The target is a glutaredoxin-like protein, a member of a family of small thiol-disulfide redox proteins.

Target sequence: MSNHVTLYTTTWCPFCQRLTKALDRTNTPYTNIDVEQDLDAAAWVESVNDGNRVVPTVKYSDGTHATNPPASEVRRKLEELSS

The starting binder is a 126-residue nanobody (VHH): QVQLVESGGGLVQAGGSLRLSCAVSGRISSSNDMGWFRQAPGKEREFVATISGIGGSTLYADSVKGRFTISRDTAKNMVFLQMNSLKIEDTALYYCAVFNLYRGAGGNLGIENIYWGQGTQVTVSS

The two are predicted to dock like this:
Amino acid sequence: MSNHVTLYTTTWCPFCQRLTKALDRTNTPYTNIDVEQDLDAAAWVESVNDGNRVVPTVKYSDGTHATNPPASEVRRKLEELSS
Amino acid sequence: QVQLVESGGGLVQAGGSLRLSCAVSGRISSSNDMGWFRQAPGKEREFVATISGIGGSTLYADSVKGRFTISRDTAKNMVFLQMNSLKIEDTALYYCAVFNLYRGAGGNLGIENIYWGQGTQVTVSS
Repeated sequence: MSNHVTLYTTTWCPFCQRLTKALDRTNTPYTNIDVEQDLDAAAWVESVNDGNRVVPTVKYSDGTHATNPPASEVRRKLEELSS
Repeated sequence: QVQLVESGGGLVQAGGSLRLSCAVSGRISSSNDMGWFRQAPGKEREFVATISGIGGSTLYADSVKGRFTISRDTAKNMVFLQMNSLKIEDTALYYCAVFNLYRGAGGNLGIENIYWGQGTQVTVSS
């Protein structure tokens, strides 16, 4: 199964935790990358947020991204990418 | 840049209280958000409380609601954490932080550009 959704998070961010909890509750598949453990991931997040390391940020398999999306948007995008 | 100095940590018996202080200096504005995080040995750093720069809105981790109170003194660029009814599991290194709450699409909040203090140790004994 291809991974369509990658979350860029930190372990301490409550908004990251809220997003992952909501996605887990609906069994929405995703990959999670801790930007404090991956310098290339951190650089990418900064590149799509005007130089700011903003968490959570989501990257999709079609090359698009979303900063701080609600879980419903992530689920909708995944359905689109899976069809 | 931004300097954060925590104080007020120490050893306290379970059920006791402590008040943490954090003095913030450098390139900050009154609209910056501030908060407290903690890290117990062998665990990931976790969110404790935040207070917004504008409006003074607060948010707490479920584990500390009703026991901890965050406040700030905007004129002195200080943030405080009043910790009551302390439990052994509250033992951790407590970090002050300055950051910005970032509103994304659909109104969800995120965090950008966090700066950390060095931390102050809180140890709760039985």

Numbering is sequential along each chain and follows no antibody scheme. The site consists mostly of target loops and spans Thr11 to Phe15, Asn52 to Pro56, and the stretch around Asn68. The binder's framework meets target Thr11, Trp12 and Pro14, its CDR2 touches Phe15, and its CDR3 reaches all three segments.

All structures here are predicted, and every change in binding is a model's estimate rather than a measurement. Each step makes substitutions in the binder's CDR3 and is compared with the template, the best design so far.

## Step 1: positions 101 and 111

With p.Leu101Val+p.Ile111Asn, predicted affinity decreases. In the template, both residues lie against target Phe15, and Ile111 also contacts Trp12 and forms a backbone hydrogen bond with Val55. The variant has no reliable pose. Less hydrophobic cover for the aromatic rings is a plausible cause, though neither substitution can be singled out.

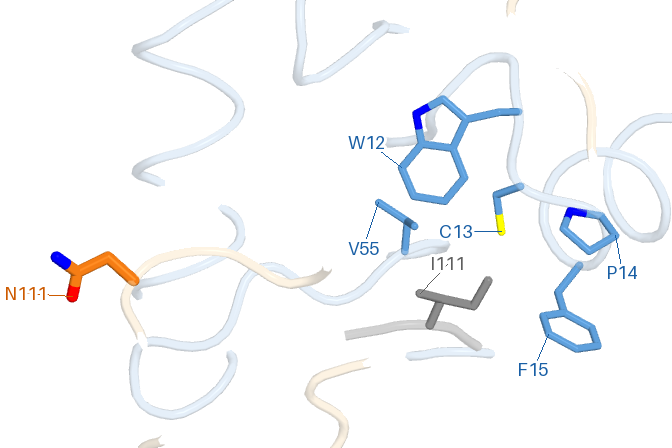
The p.Ile111Asn substitution overlaid on the template pose, with the old side chain gray, the new one orange, and target residues including Trp12, Phe15 and Val55 blue. In every panel, a dashed line is a polar contact in that particular model; a bond that most other predictions lack is treated as absent in the text.

## Step 2: position 104

The p.Gly104Tyr variant is predicted to bind more weakly. Binder Gly104 only grazes target Thr67 and Asn68, and the tyrosine's placement is uncertain. The loop may need glycine's flexibility or lack room for a ring.

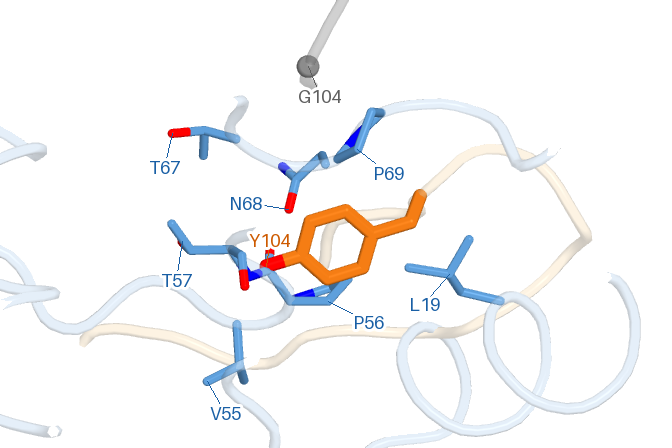
The p.Gly104Tyr substitution laid onto the template pose near target Thr67, Asn68 and Pro69.

## Step 3: positions 109 and 110

The pair p.Leu109Phe+p.Gly110Ser is expected to hurt. Binder Leu109 rests on target Phe15, while Gly110 lightly touches Phe15, Val55, Pro56 and Asn68. Enlarging both could crowd the loop, but the model gives no dependable structure to check this against.

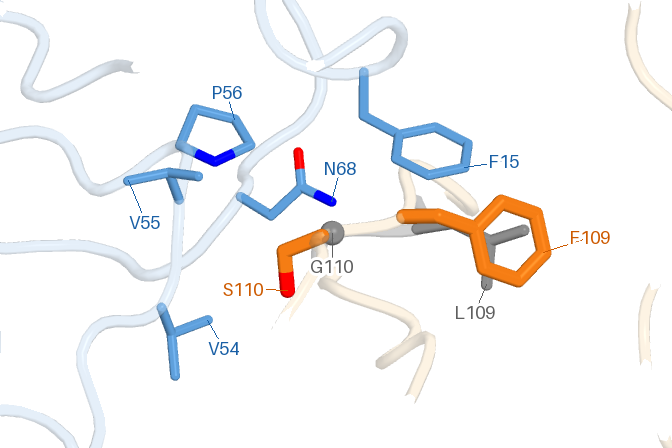
The p.Leu109Phe+p.Gly110Ser pair with target Phe15, Val55, Pro56 and Asn68.

## Step 4: position 111

Predicted affinity falls with p.Ile111Lys. The isoleucine contacts target Trp12 and Phe15, and the lysine's contacts cannot be assigned. Placing a charge against this nonpolar patch probably carries a desolvation cost.

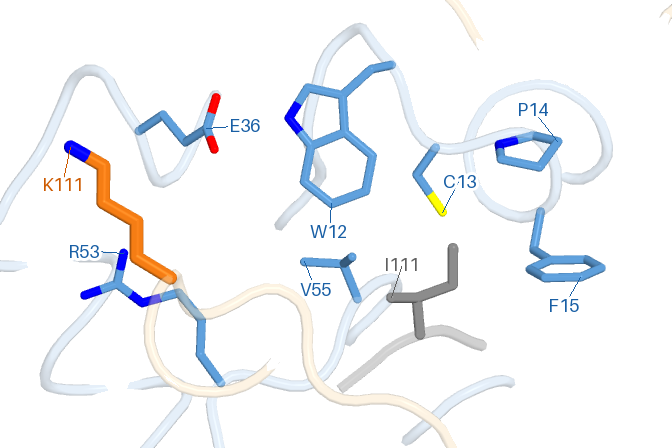
The p.Ile111Lys substitution superimposed on the template pose beside target Trp12, Phe15 and Val55.

## Step 5: positions 109 and 111

By the model, p.Leu109Pro+p.Ile111Gly is less likely to bind. It replaces two side chains that cover target Phe15, and no clear pose emerges. Proline restricts the backbone while glycine loosens it, so loop shape may suffer along with packing.

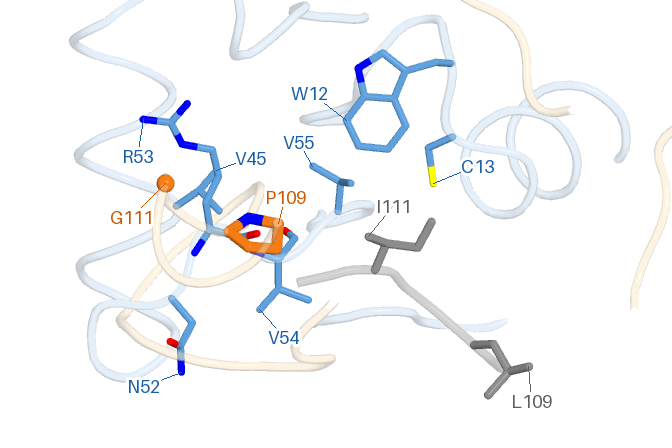
The p.Leu109Pro+p.Ile111Gly pair overlaid on the template pose, with target Trp12, Val54 and Val55.

## Step 6: position 111

On its own, p.Ile111Gly lowers predicted affinity. The bound arrangement is uncertain. Glycine could in principle keep the backbone bond to target Val55, which suggests that isoleucine's side chain matters, through packing or by steadying the loop.

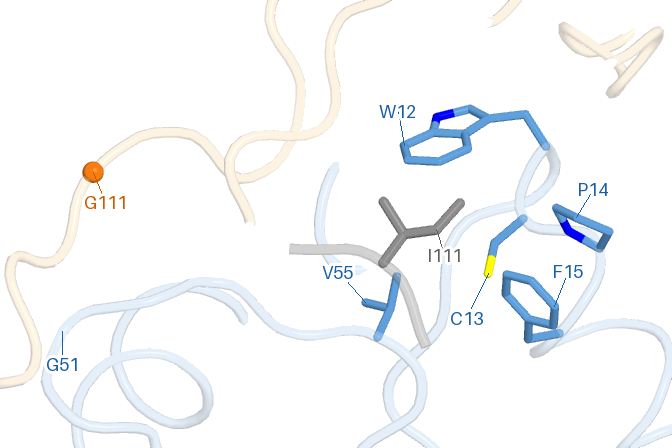
The p.Ile111Gly substitution laid onto the template pose near target Trp12, Phe15 and Val55.

## Step 7: positions 109 and 111

The p.Leu109Met+p.Ile111Val variant is predicted to bind more weakly. Both positions stay hydrophobic, yet the model cannot place them securely. The surface at target Trp12 and Phe15 may select for shape as well as nonpolar character.

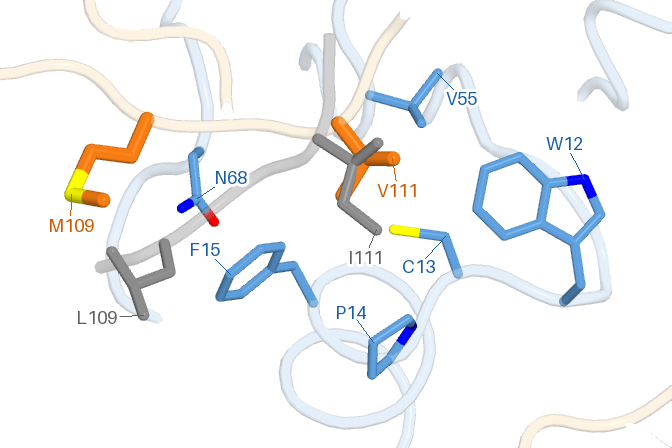
The p.Leu109Met+p.Ile111Val pair with target Trp12, Phe15, Val55 and Asn68.

## Step 8: position 110

Introducing p.Gly110Met is expected to hurt. Binder Gly110 sits close to target Phe15, Val55, Pro56 and Asn68, where a long side chain may not fit. Without a trustworthy pose, crowding remains an inference.

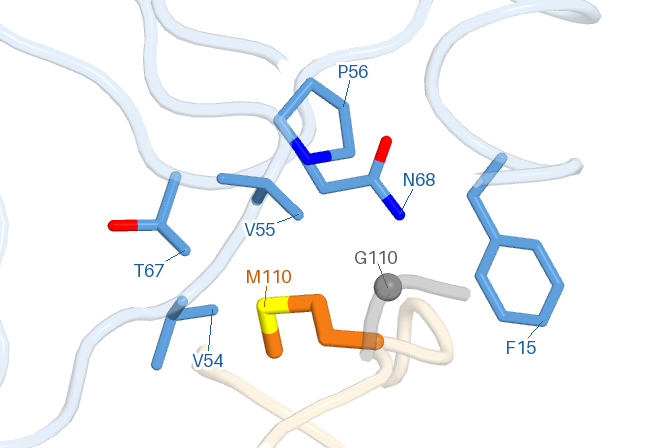
The p.Gly110Met substitution among target Phe15, Val55, Pro56 and Asn68.

## Step 9: position 110

With p.Gly110Gln, predicted affinity decreases, and the new contacts are again unresolved. Glutamine is polar but about as long as methionine, so their shared result points to size more than polarity.

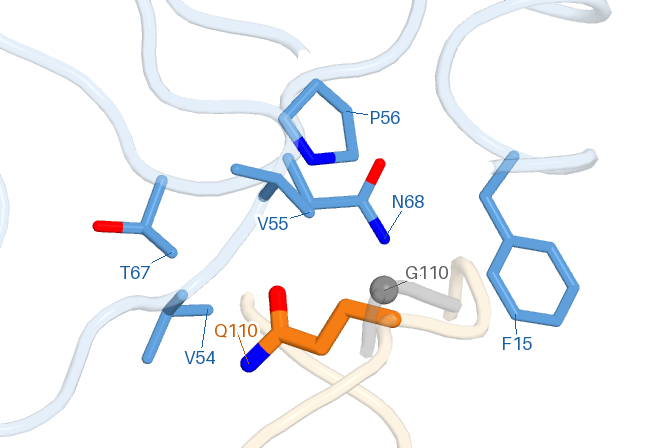
The p.Gly110Gln substitution beside target Phe15, Val55, Pro56 and Asn68.

## Step 10: position 108

The model finds p.Asn108Val less likely to bind. Binder Asn108 lies against target Pro70, while the valine has no settled placement. Exchanging a hydrogen-bonding amide for a branched nonpolar group may suit this edge of the site poorly. The starting design remains the template.

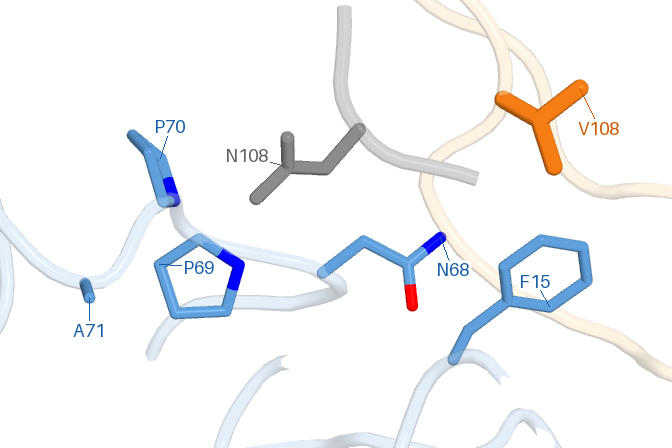
The p.Asn108Val substitution superimposed on the template pose near target Asn68, Pro69 and Pro70.

## Step 11: positions 105 and 112

With p.Ala105Ser+p.Glu112Tyr, predicted affinity increases greatly, and both substitutions enter the template. Binder Tyr112 contacts target Asn52 and Val54, as the glutamate does. Ala105 brushes target Thr67, Asn68, Pro70 and Glu73, whereas Ser105 has no consistent partner. Binder Asn113 loses its hydrogen bond and packing with target Asn52.

An aromatic ring plausibly covers Val54 better than a carboxylate and costs less to bury. The serine is not tested separately, however, so the gain belongs to the pair.

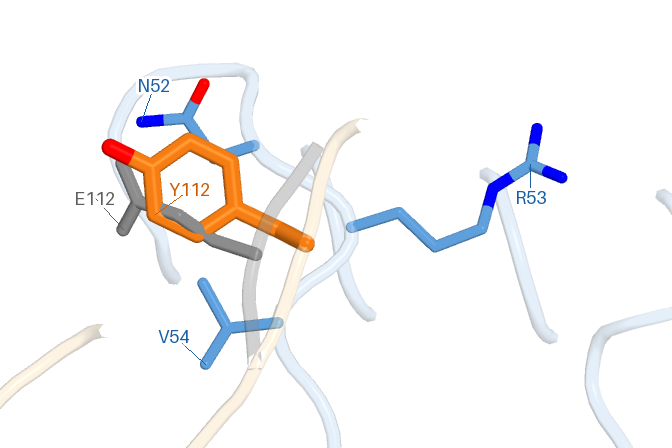
The p.Glu112Tyr substitution with target Asn52, Arg53 and Val54.

## Step 12: positions 109 and 110

The p.Leu109Ile+p.Gly110Ser variant is predicted to bind much more weakly. Ile109 keeps the contact with target Phe15 and adds a backbone hydrogen bond to Asn68, while Ser110 makes only glancing contacts. These contacts do not explain the loss. Branching near the backbone or a poorly accommodated hydroxyl might strain the loop.

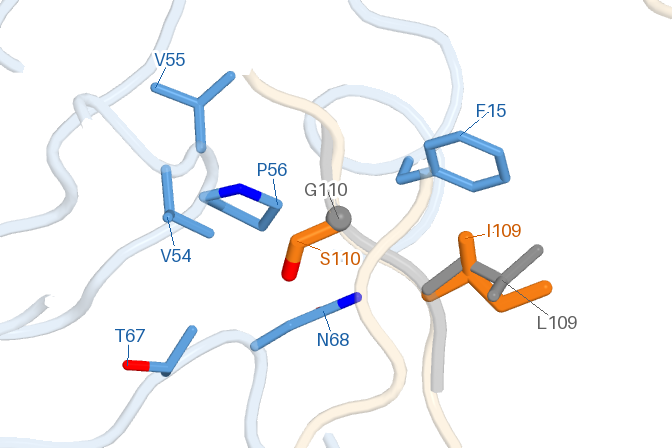
The p.Leu109Ile+p.Gly110Ser pair near target Phe15, Val55, Pro56 and Asn68.

## Step 13: positions 106 and 113

The pair p.Gly106Tyr+p.Asn113Leu is expected to help and is carried forward. Where Gly106 has no lasting contact, Tyr106 lies against target Pro69, Pro70 and Glu73 and hydrogen-bonds to Glu73. Position 113 trades a faint touch on target Asn52 for leucine packing on Trp12. Aromatic rings pack well on prolines, and leucine suits an indole, so either could contribute.

Elsewhere, binder Tyr102 leaves target Thr67 to pack and hydrogen-bond with Asn52. Binder Tyr112 gains contact with target Arg53, and Ile114 loses its contact with Trp12.

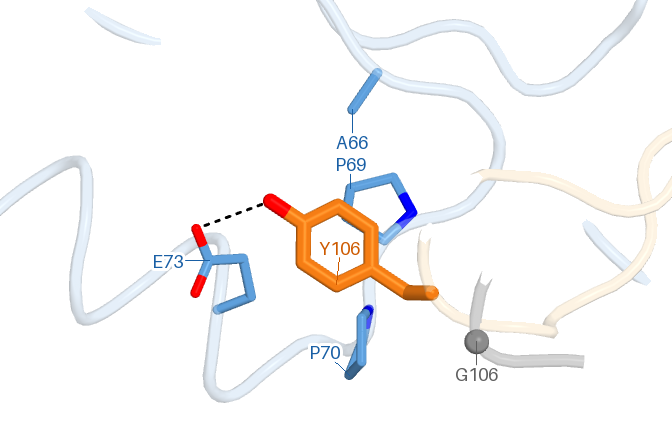
The p.Gly106Tyr substitution with target Ala66, Pro69, Pro70 and Glu73.

## Step 14: position 109

Predicted affinity decreases with p.Leu109Trp. Like the leucine in the current template, tryptophan contacts target Phe15 and bonds through its backbone to Asn68. However, binder Glu44 loses its hydrogen bond to target Thr11, and Tyr102 switches from target Asn52 to Asp50. The larger ring may shift how the nanobody sits.

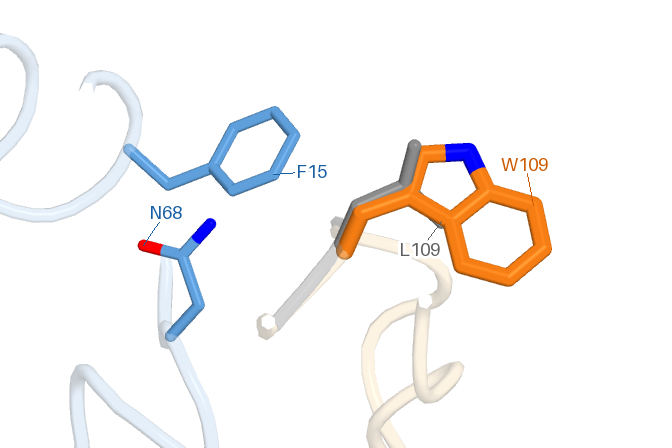
The p.Leu109Trp substitution beside target Phe15 and Asn68.

## Step 15: position 110

The p.Gly110Ala variant is predicted to bind more tightly and becomes the template. Alanine keeps glycine's light contacts with target Phe15, Val54, Val55, Pro56 and Thr67, and adds one with Asn68. Binder Tyr102 stops packing on target Asn52 but retains the hydrogen bond. With so little change in contacts, the methyl may act by stiffening the loop or filling a space too small for methionine or glutamine.

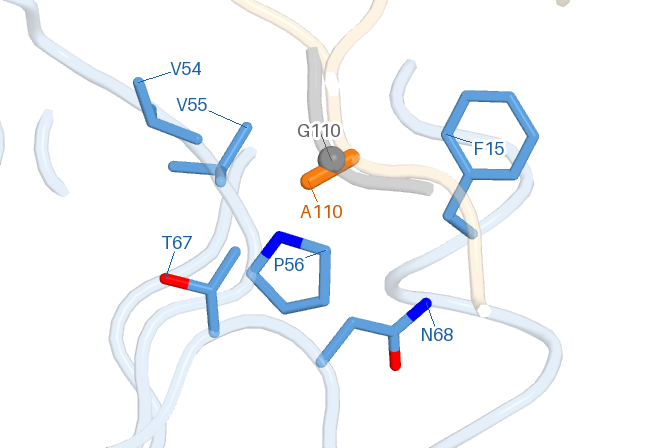
The p.Gly110Ala substitution among target Phe15, Val54, Val55, Pro56, Thr67 and Asn68.

## Step 16: positions 101 and 111

With p.Leu101Tyr+p.Ile111Tyr, predicted affinity drops sharply. Position 101 loses target Phe15. Tyr111 still reaches that ring but gives up Trp12, Cys13 and the backbone bond to Val55. Binder Leu59 also leaves Phe15, Tyr112 leaves Arg53, and Tyr102 changes partners. Together, the two rings appear too bulky for the center of the interface.

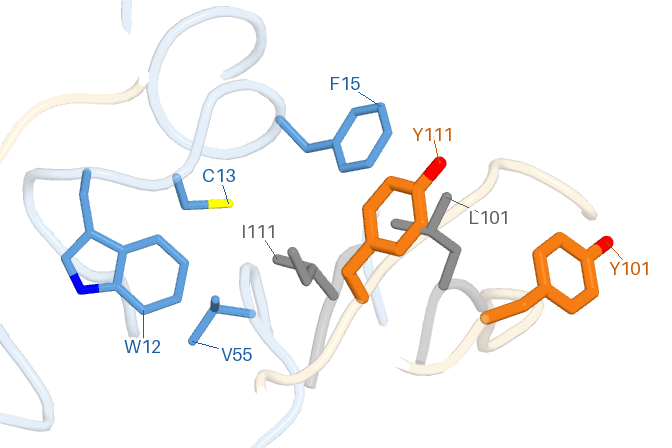
The p.Leu101Tyr+p.Ile111Tyr pair with target Trp12, Cys13, Phe15 and Val55.

## Step 17: positions 101 and 109

The combination p.Leu101Tyr+p.Leu109Arg is expected to hurt substantially. Both new residues still contact target Phe15, and the backbone bond to Asn68 survives. Binder Glu44 loses its bond to target Thr11, while Tyr102 exchanges Asn52 for Asn49, Asp50 and Thr67. Added bulk and charge beside Phe15 may make the retained contacts less favorable.

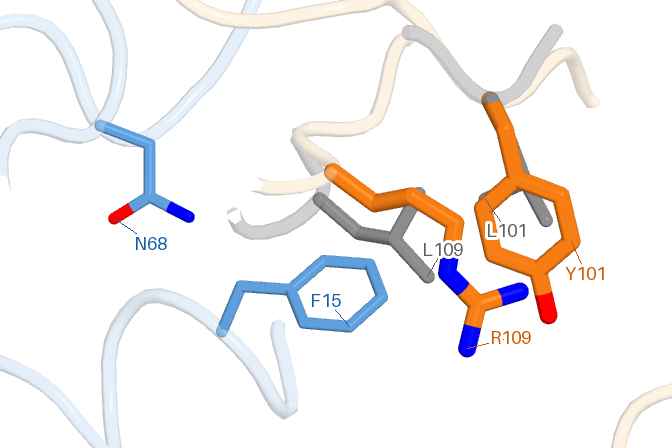
The p.Leu101Tyr+p.Leu109Arg pair near target Phe15 and Asn68.

## Step 18: positions 101 and 102

By the model, p.Leu101Tyr+p.Tyr102Asp is far less likely to bind. Tyr101 stays on target Phe15, but Asp102 lacks tyrosine's hydrogen bond to Asn52 and only skims Val54. Binder Glu44 loses its bond to target Thr11. New contacts from binder Ser105 to target Ala66 and Thr67, including hydrogen bonds, do not compensate. Aspartate is probably too short and polar here, though Tyr101 may share the cost.

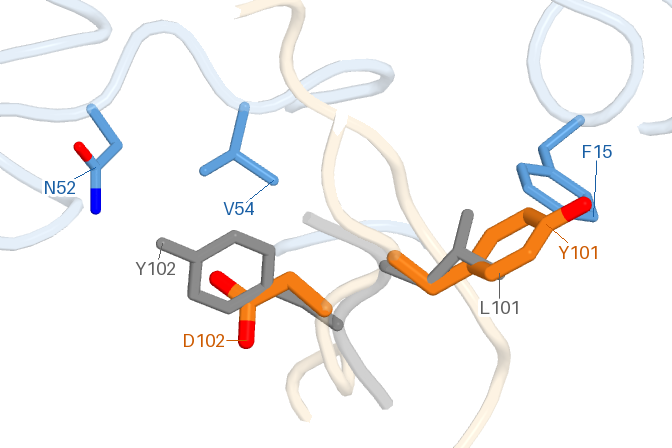
The p.Leu101Tyr+p.Tyr102Asp pair with target Phe15, Asn52 and Val54.

## The resulting design

The best design carries p.Ala105Ser+p.Gly106Tyr+p.Gly110Ala+p.Glu112Tyr+p.Asn113Leu. It is predicted to bind far more tightly than the starting nanobody, and its interface is modelled with confidence.

Final sequence: QVQLVESGGGLVQAGGSLRLSCAVSGRISSSNDMGWFRQAPGKEREFVATISGIGGSTLYADSVKGRFTISRDTAKNMVFLQMNSLKIEDTALYYCAVFNLYRGSYGNLAIYLIYWGQGTQVTVSS

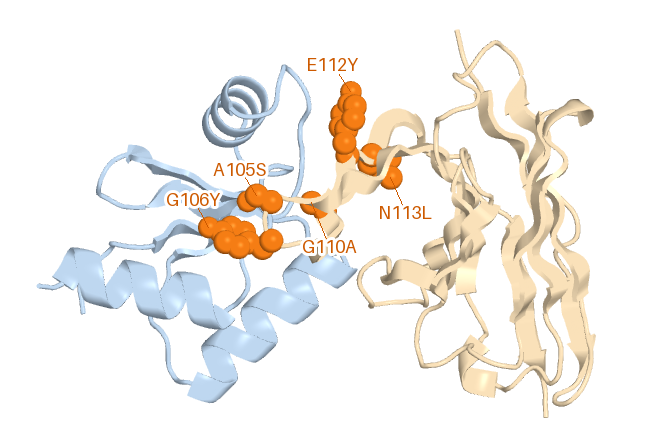
The whole final complex, with the target pale blue, the binder pale orange, and side chains that differ from the start as orange spheres.

## What this target wants

The predictions favor an aliphatic core against target Trp12 and Phe15, built from binder Leu101, Leu109 and Ile111 and held by backbone hydrogen bonds to target Val55 and Asn68. Binder Phe37, Glu44, Arg45, Phe47, Leu59 and Trp116 surround this core, though none is varied here.

At the edges, the favored design sets binder Tyr102 and Tyr112 against target Asn52 and Val54, Tyr106 against Pro69, Pro70 and Glu73, and Leu113 against Trp12. The evidence for these comes from paired substitutions. Single substitutions support keeping binder Gly104 and Asn108, which ends up bonded to the backbone of target Asn68, and choosing alanine at 110.

The predictions argue against long side chains at 110, shrinking or charging 111, and tryptophan at 109. Every tested combination that replaces Leu101, Leu109 or Ile111 lowers predicted affinity, so the model favors preserving that core and adding contact around it.